# Reading a nanobody interface with Roundabout 1, residue by residue

The target is Roundabout 1 from the coral Desmophyllum pertusum, in a sequence that may cover just one domain. The binder is a nanobody of 118 residues.

Target sequence: MAVPPQFTETLDRVIKVTYNSVASISCRVFGFPAPTIVWSRGLVSLPQGRTTITNGTLNISNFSPQDSGTYQCKATNKLGYVRALTTLIYAKPGKNQ

Starting nanobody: QVQLVESGGGLVQPGGSLRLSCVDSRSISSPIYMNWYRQAPGKERELVAALIFDGTTSYADSVKGRFTISRDNAKNTVYLQMRDLKPEDTAVYYCNLFLGWQERGRPWGQGTQVTVSS

In silico complex, binder last:
């Protein structure tokens, strides 16, 4: 029995990531056939050499201010698709920021 | 019942200008992410311009400096201003809007044809 993609968890609208840490964002989706999950950042490529995507989880190592932006998760099977947005924000170190 | 309607396409000579419009007839909410795609014959649909709720824009390299995405919330309308049009810009143009942070995908609209020919 085929099932269209459905989010099983809510993706946070805003995720603050400290300098030089790993950003890890999971796109949790159920569907049958299993949905194909694609991460993107509009017309800006994902950070080259620092991005991995495994089982719907986006990981960005050594997060830097230029990696800030709005990312999209799109999950698709033959019955349709769902999509979610999350904004990653570089969190400044220290006070008075 | 939610329907996106693209308009403003046409036949234009190289170097010409067009402004495309995308109207969401049901929504009075501001979209949080707005996109324009295009699809030339025999090619995959490609994203050409994006605008997010905070005003940030991004453009494909092939259109950067020539195309401008914008919105008018009073008219529930998203625009793509195209200048210095070239034959390679010939395509059907489609808009796509996010009204929520998580949502089921919408069917594509009919699009609007842009033809750049001398």
């Amino acid at each position: 029995m085929a099932v269209p993609p459905q989010f099983t968890e809510t993706l946070d609208r805003v995720i603050k990531v400290t300098y030089n840490s790993v950003a890890s964002i999971s796109c949790r989706v159920f569907g049958f056939p299993a949905p194909t999950i694609v991460w993107s950042r509009g017309l800006v490529s994902l950070p080259q050499g620092r991005t991995t995507i495994t089982n719907g989880t986006l990981n960005i190592s050594n997060f830097s201010p230029q990696d800030s932006g709005t990312y999209q998760c799109k999950a698709t099977n033959k019955l349709g698709y769902v999509r979610a947005l999350t904004t990653l924000i570089y969190a400044k170190p220290g006070k008075n920021q | 019942q939610v329907q996106l309607v693209e308009s403003g396409g046409g036949l234009v000579q190289p170097g010409g200008s067009l402004r495309l419009s995308c109207v969401d007839s049901r929504s009075i909410s501001s979209p949080i992410y707005m996109n324009w795609y295009r699809q030339a014959p025999g090619k995959e649909r490609e994203l050409v311009a994006a605008l997010i709720f905070d005003g940030t824009t991004s453009y494909a390299d092939s259109v950067k400096g020539r195309f401008t995405i914008s919105r008018d919330n009073a008219k529930n309308t998203v625009y793509l201003q195209m200048r210095d049009l070239k034959p390679e810009d010939t395509a059907v143009y489609y808009c796509n809007l996010f009204l929520g942070w998580q949502e089921r995908g919408r069917p594509w609209g009919q699009g609007t044809q842009v033809t750049v020919s001398s």

The site on the target centers on a strand running from Gly80 through Tyr81, Val82, Arg83 and Ala84 to Leu85. Around it lie the strand residues Thr70, Gln72 and Thr87, and loops carrying Phe7, Arg13, Gly42 and Leu43. The nanobody's third binding loop, CDR3, pairs with the central strand through backbone hydrogen bonds. CDR1 rests on target Leu85, while CDR2 reaches target Thr70 and Leu43.

Every structure and binding verdict here comes from computation rather than experiment. Each variant is built on the running best, initially the starting nanobody, and compared with it.

## 1. Glycine 105 to serine

Binder Gly105, in CDR3, pairs its backbone with that of target Tyr81. The way I see it, the replacement with serine is a predicted loss for binding.

Ser105 keeps the pairing, packs against Tyr81 and adds a hydrogen bond to its backbone. However, binder Tyr33 and Gln102 lose their bonds to the target backbone at Gly42 and Leu11, so the local gain may cost some fit elsewhere. Glycine stays.

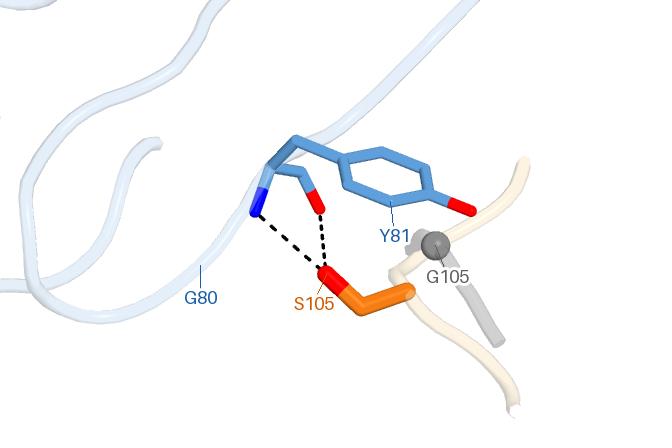
Glycine 105 to serine beside target Gly80 and Tyr81, with the old side chain gray, the new one orange and target residues blue. Dashes in these pictures mark polar contacts in a single prediction; the text follows the consensus of the predictions, so the two can differ.

## 2. Arginine 106 to glycine

Binder Arg106, in CDR3, bonds through its backbone to target Tyr81 and holds a positive charge near target Arg83. Against the running best, glycine likely ties on predicted binding.

Gly106 only grazes Tyr81, while binder Glu103 gains packing against Arg83. Relief from charge repulsion may offset the lost bond. The replacement is not kept.

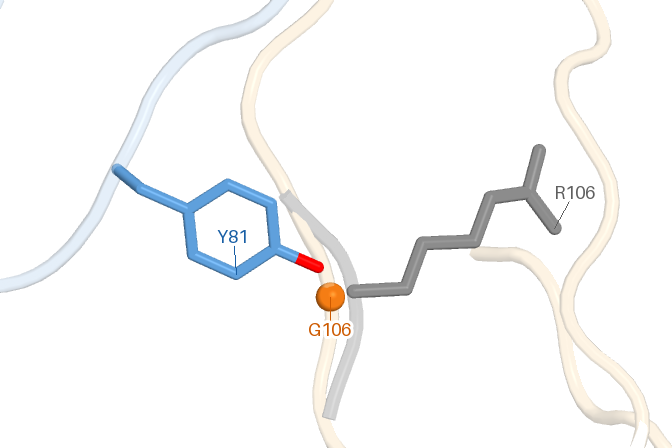
Arginine 106 to glycine beside target Tyr81.

## 3. Isoleucine 52 to lysine and arginine 106 to glutamate

Binder Ile52, in CDR2, rests against target Thr70, and binder Arg106 lies by target Tyr81 and Arg83. Modeling suggests that this pair, versus the running best, greatly loosens binding.

No reliable pose emerges, so new contacts cannot be read. A long, charged lysine may suit the packing site at Thr70 poorly, but neither replacement is tested alone. Both are dropped.

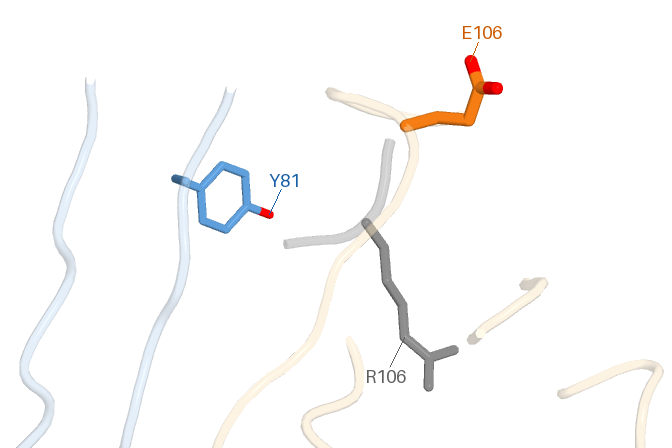
Arginine 106 to glutamate near target Tyr81, with the variant laid onto the earlier design's pose.

## 4. Glutamate 103 to methionine and glycine 105 to alanine

In CDR3, binder Glu103 forms a salt bridge and a backbone pairing with target Arg83, while binder Gly105 pairs with target Tyr81. The change is to methionine and alanine, and the predicted effect on the binder's hold is a much looser grip.

The binder cannot be placed with confidence. Removing the negative charge while restricting a flexible glycine could unsettle the strand pairing, though the effects cannot be separated. Neither is kept.

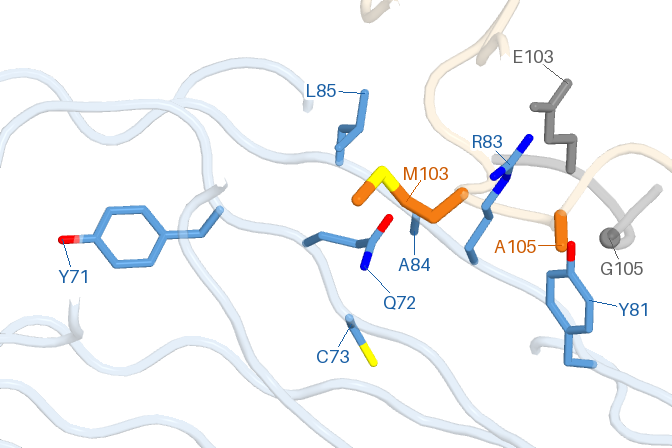
Glutamate 103 to methionine and glycine 105 to alanine, laid onto the earlier design's pose near target Gln72, Tyr81, Arg83 and Leu85.

## 5. Phenylalanine 98 to methionine and glycine 105 to serine

Binder Phe98, in CDR3, lies against target Gln72, Arg83 and Leu85, and binder Gly105 pairs with target Tyr81. The binder carrying both replacements is predicted to outperform the running best.

Met98 keeps the packing on Arg83 and Leu85, and Ser105 adds packing on target Gly80 and Tyr81 and a bond to the Tyr81 backbone. Binder Glu103 gains packing on Arg83, although binder Tyr33, Leu97 and Gln102 lose hydrogen bonds. Since serine alone fares worse, methionine makes the difference in this setting, perhaps because its flexible chain lets CDR3 settle. Both are carried forward.

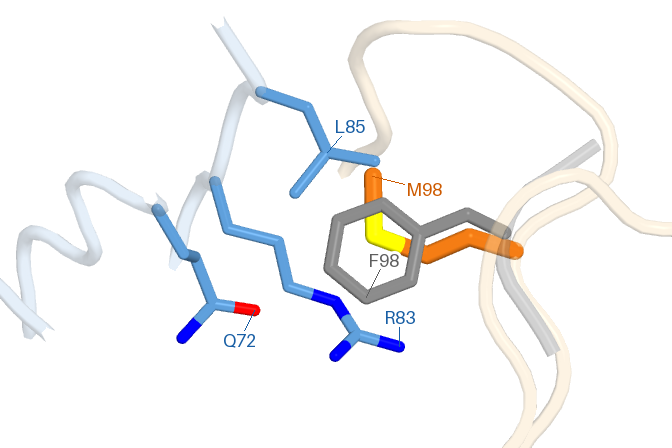
Phenylalanine 98 to methionine among target Gln72, Arg83 and Leu85.

## 6. Arginine 104 to serine

Binder Arg104, in CDR3, leans on target Val82. I'd call serine here neutral for predicted binding.

Ser104 only brushes target Tyr81 and Val82, which suggests that the long side chain's packing contributes little. Arginine stays.

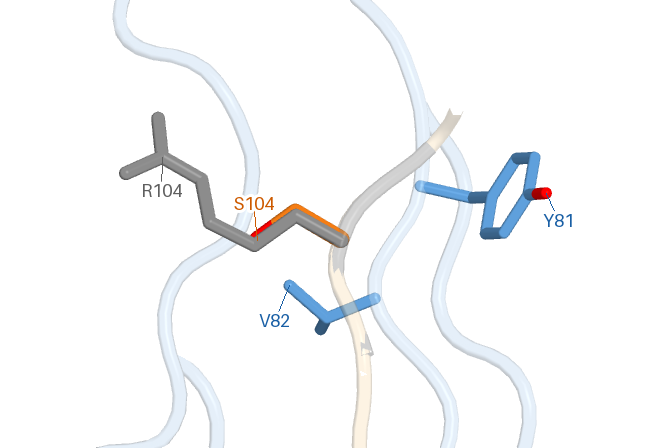
Arginine 104 to serine beside target Tyr81 and Val82.

## 7. Asparagine 35 to tyrosine

Binder Asn35, in CDR1, scarcely reaches target Arg83. The way I see it, tyrosine is a non-event for computed binding.

Tyr35 hydrogen bonds to target Gln72, while binder Tyr33 regains its bond to target Gly42 and packs against target Thr70. The contacts do not explain why these additions bring no benefit. Asparagine stays.

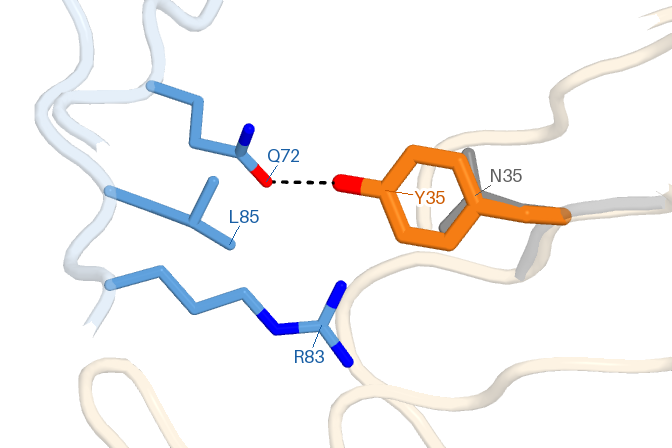
Asparagine 35 to tyrosine near target Gln72, Arg83 and Leu85.

## 8. Isoleucine 52 to valine

Binder Ile52 supplies CDR2's packing against target Thr70. Against the running best, valine likely wins on predicted binding.

Val52 touches the same residue, so the contacts alone do not explain the gain. Valine remains branched and nonpolar but is a carbon smaller, and may fit the threonine more comfortably. It is carried forward.

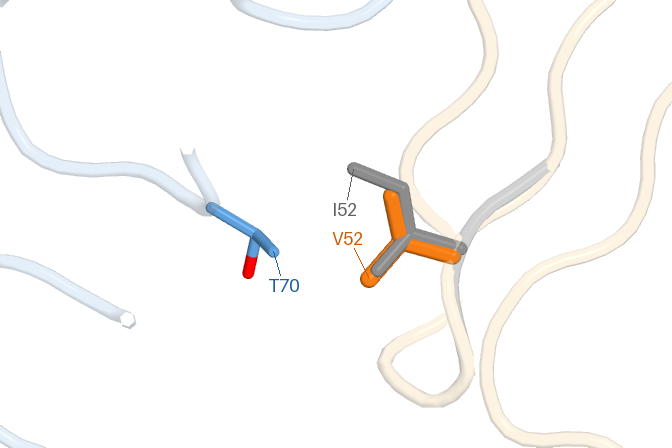
Isoleucine 52 to valine against target Thr70.

## 9. Phenylalanine 53 to isoleucine and glutamate 103 to aspartate

Binder Phe53, in CDR2, skims target Thr70 and Thr87. Binder Glu103 holds target Arg83 and by now also hydrogen bonds to target Tyr81. The modeled complex suggests that this pair does not change binding.

Ile53 makes no lasting contact. Asp103 keeps the salt bridge, packing and backbone pairing with Arg83 but loses the Tyr81 bond. Binder Asn35 also loses the bond to Arg83 that it has in the running best. A shorter acid seems sufficient, but neither replacement is kept.

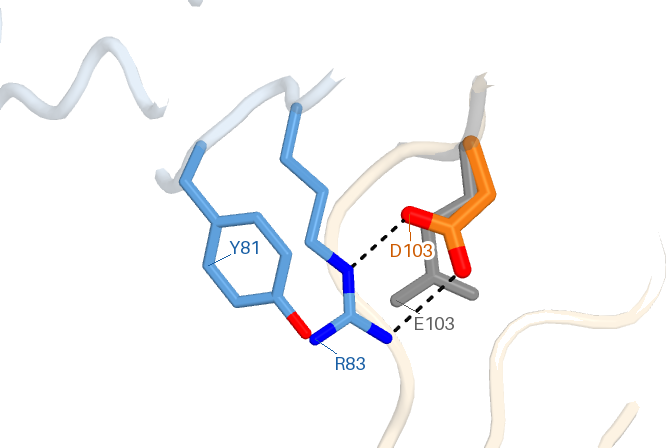
Glutamate 103 to aspartate beside target Tyr81 and Arg83.

## 10. Tyrosine 33 to histidine

Binder Tyr33, in CDR1, sits against target Leu85. With the change to histidine, the binder's predicted hold on the target is looser.

His33 still meets Leu85, but binder Asn35 loses its bond to target Arg83. That bond also disappears in the previous variant without a net penalty, so the likelier cause is a smaller, more polar ring covering the leucine less well. Tyrosine stays.

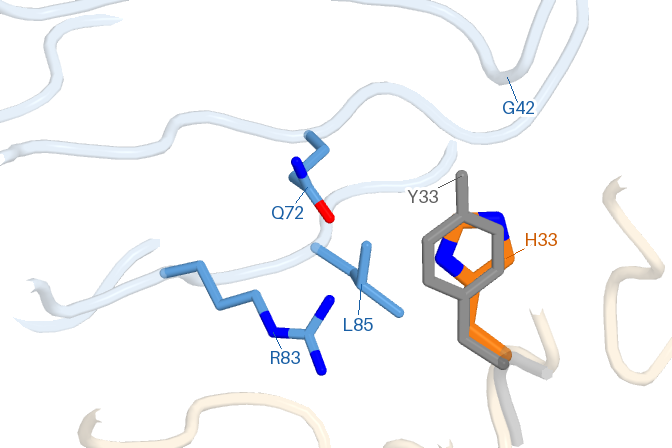
Tyrosine 33 to histidine near target Gly42, Gln72, Arg83 and Leu85.

## 11. Arginine 104 to serine, alongside Val52

Binder Arg104 still rests on target Val82, now in a nanobody with Val52. This binder carrying serine is predicted to match the running best.

Ser104 again makes only glancing contact with target Tyr81 and Val82, supporting the idea that this side chain is dispensable. The running best is unchanged.

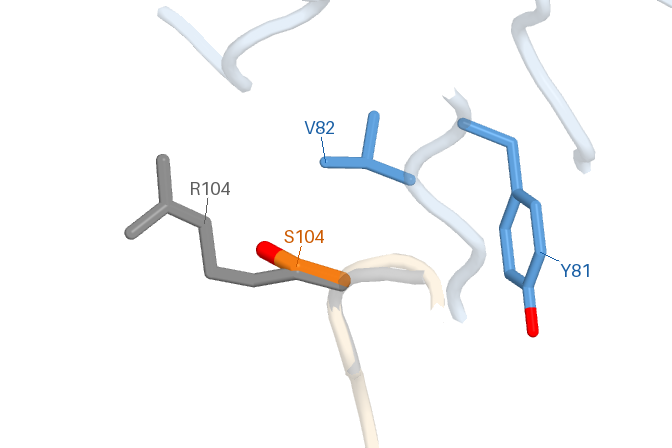
Arginine 104 to serine next to target Tyr81 and Val82.

## 12. Asparagine 96 to glutamine and serine 105 to asparagine

In CDR3, binder Asn96 hydrogen bonds to target Arg83. Binder Ser105 packs against target Gly80 and Tyr81 and bonds to the latter's backbone. I'd call this pair a predicted winner for binding.

Gln96 only grazes Tyr81 and Arg83. Asn105 keeps the Gly80 packing and the Tyr81 bonds, and binder Arg106 gains a backbone hydrogen bond to Tyr81. CDR3 may lie better along this end of the strand, though neither replacement can take the credit alone. Both are carried forward.

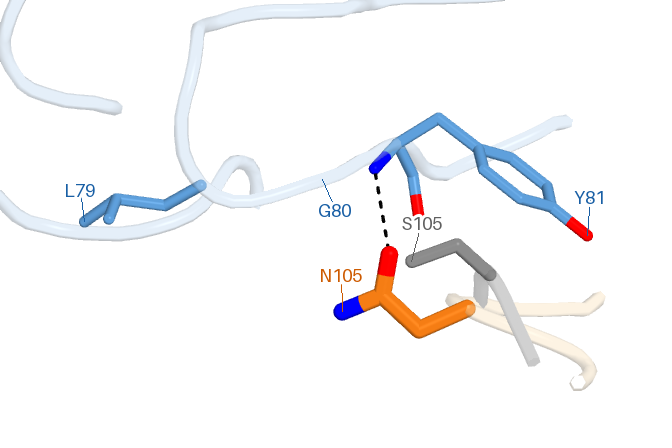
Serine 105 to asparagine beside target Leu79, Gly80 and Tyr81.

## 13. Serine 58 to aspartate and tryptophan 101 to tyrosine

Binder Ser58, in CDR2, touches target Leu43 and bonds to its backbone. Binder Trp101, in CDR3, lies against target Arg13 and Leu85 and pairs with the Leu85 backbone. The way I see it, this pair is a large predicted loss for binding.

Both new residues keep those contacts, but binder Val52 comes away from target Thr70. A charge beside nonpolar Leu43 may be costly, as may a smaller ring at 101, although the contacts hardly explain so large a drop. Both are discarded.

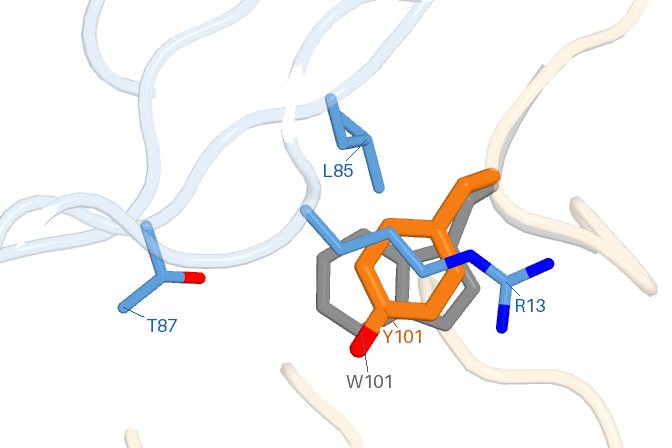
Tryptophan 101 to tyrosine among target Arg13, Leu85 and Thr87.

## 14. Tyrosine 59 to phenylalanine

Binder Tyr59, in CDR2, has only marginal contact with target Leu43. Against the running best, phenylalanine likely ties on modeled binding.

Phe59 is just as peripheral, so the missing hydroxyl probably has no job at the interface. Tyrosine stays.

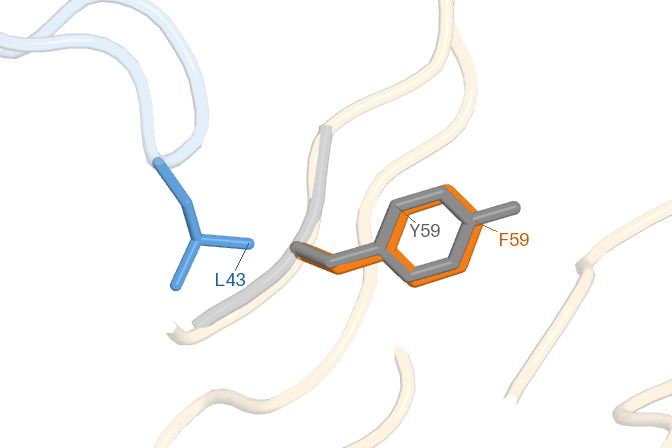
Tyrosine 59 to phenylalanine near target Leu43.

## 15. Alanine 50 to phenylalanine and phenylalanine 53 to valine

In CDR2, binder Ala50 lightly brushes target Gly42 and Leu43, and binder Phe53 skims target Thr70 and Thr87. The modeled complex suggests that these replacements loosen binding sharply.

Phe50 presses on Gly42 and Leu43, binder Ser58 loses its bond to the Leu43 backbone, and Val53 has no stable contact. Since variant 9 tolerates losing contact at 53, crowding by Phe50 is the likelier cause, though it is not isolated. Neither is kept.

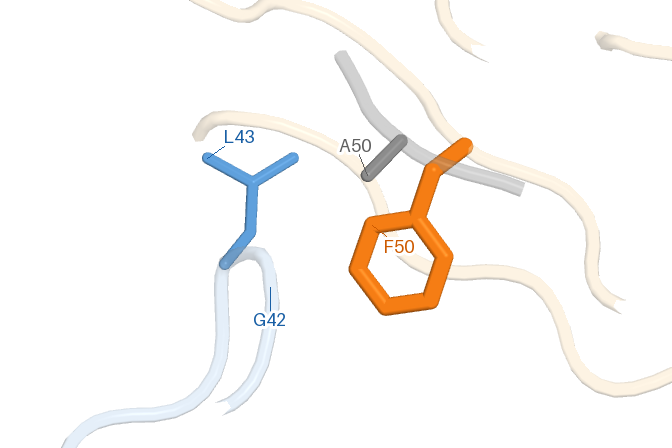
Alanine 50 to phenylalanine beside target Gly42 and Leu43.

## 16. Glutamate 103 to aspartate

Binder Glu103 packs against and bonds to target Tyr81 and Arg83, forming a salt bridge with the latter. With aspartate as the only change, the predicted hold is neither tighter nor looser.

Asp103 keeps the Arg83 contacts and gives up Tyr81. Binder Gln96 takes over from binder Asn35 in bonding to Arg83, and binder Asn105 loses its packing on target Gly80. Either acid appears able to serve the arginine. Glutamate stays.

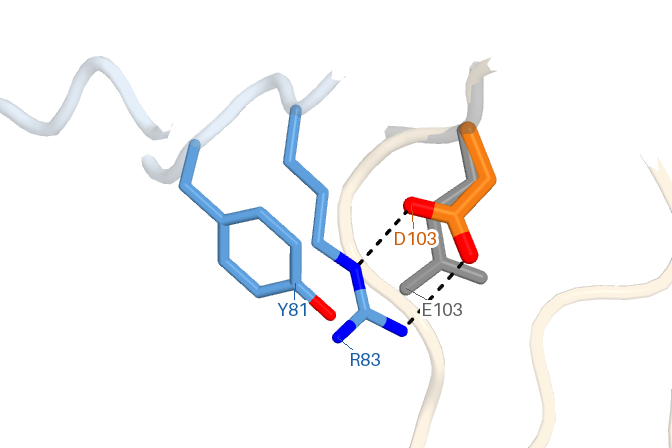
Glutamate 103 to aspartate next to target Tyr81 and Arg83.

## 17. Asparagine 35 to glutamate and glutamate 103 to valine

Binder Asn35 hydrogen bonds to target Arg83, the salt bridge partner of binder Glu103. The binder carrying both replacements is expected to match the running best in binding.

Val103 keeps the backbone pairing and packing with Arg83, while Glu35 now supplies the salt bridge. Moving the charge to CDR1 may compensate for removing it from CDR3. The pair is not carried forward.

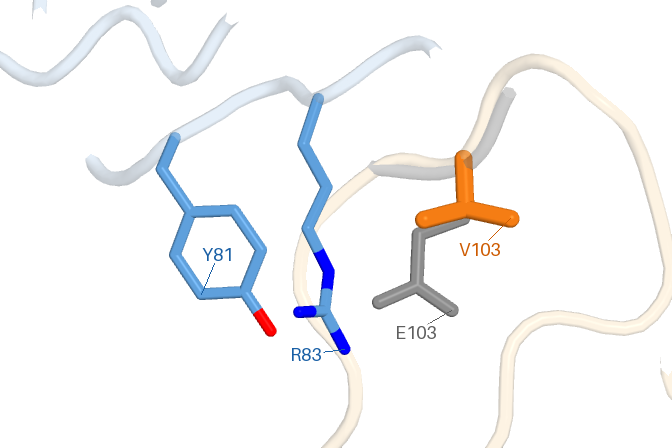
Glutamate 103 to valine beside target Tyr81 and Arg83.

## 18. Tryptophan 101 to isoleucine and glutamine 102 to tyrosine

In CDR3, binder Trp101 covers target Arg13 and Leu85, and binder Gln102 rests on target Phe7 and Ala84. I'd call this pair neutral for predicted binding.

Ile101 keeps the Arg13 contact and the backbone pairing but stops packing against Leu85. Tyr102 retains its position's packing and adds a bond to the backbone of target Leu11. Gain and loss may cancel, and neither replacement is kept.

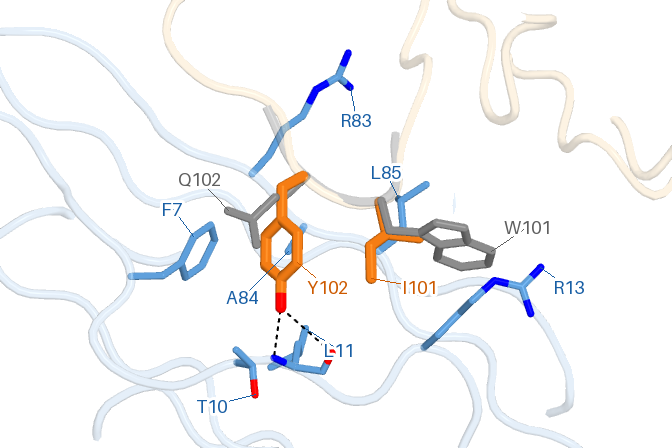
Tryptophan 101 to isoleucine and glutamine 102 to tyrosine among target Phe7, Leu11, Arg13, Ala84 and Leu85.

## The resulting nanobody

The overall best is variant 12. It carries isoleucine 52 to valine, asparagine 96 to glutamine, phenylalanine 98 to methionine and glycine 105 to asparagine. Its interface is modeled with confidence, and it is predicted to bind far better than the starting nanobody.

Final sequence: QVQLVESGGGLVQPGGSLRLSCVDSRSISSPIYMNWYRQAPGKERELVAALVFDGTTSYADSVKGRFTISRDNAKNTVYLQMRDLKPEDTAVYYCQLMLGWQERNRPWGQGTQVTVSS

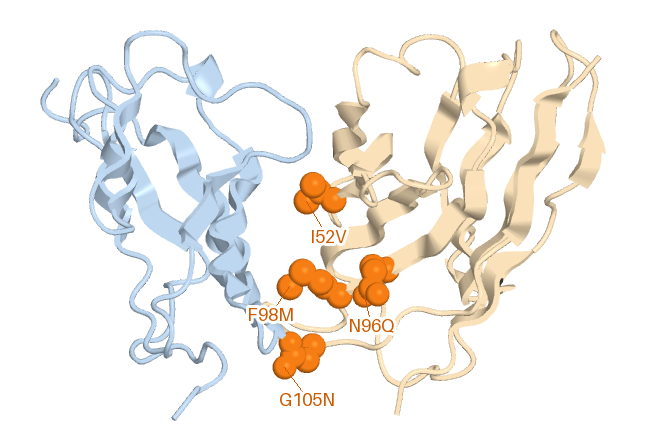
The whole final complex, with the target pale blue, the binder pale orange and side chains that differ from the start as orange spheres.

## What this target wants from a binder

The predictions favor a CDR3 whose backbone at 101, 103 and 105 pairs with target Leu85, Arg83 and Tyr81. Target Arg83 appears to want an acidic partner, either glutamate or aspartate at binder 103, or glutamate at 35 when 103 is valine. Flexible, nonpolar methionine is favored at binder 98, against target Arg83 and Leu85, and the amides Gln96 and Asn105 are favored as a pair.

Around that core, the predictions favor tyrosine over histidine at binder 33, against target Leu85, and compact valine at 52, against target Thr70. They support keeping the small, uncharged binder residues Ala50 and Ser58 beside target Leu43. Binder Trp101 suits target Arg13 and Leu85, although isoleucine together with Tyr102 does about as well. Binder positions 59, 104 and 106 tolerate the single replacements tried.

The predictions disfavor serine at binder 105 while Phe98 remains. The largest predicted losses all come from pairs, so the binder combinations to avoid are Lys52 with Glu106, Met103 with Ala105, Asp58 with Tyr101, and Phe50 with Val53.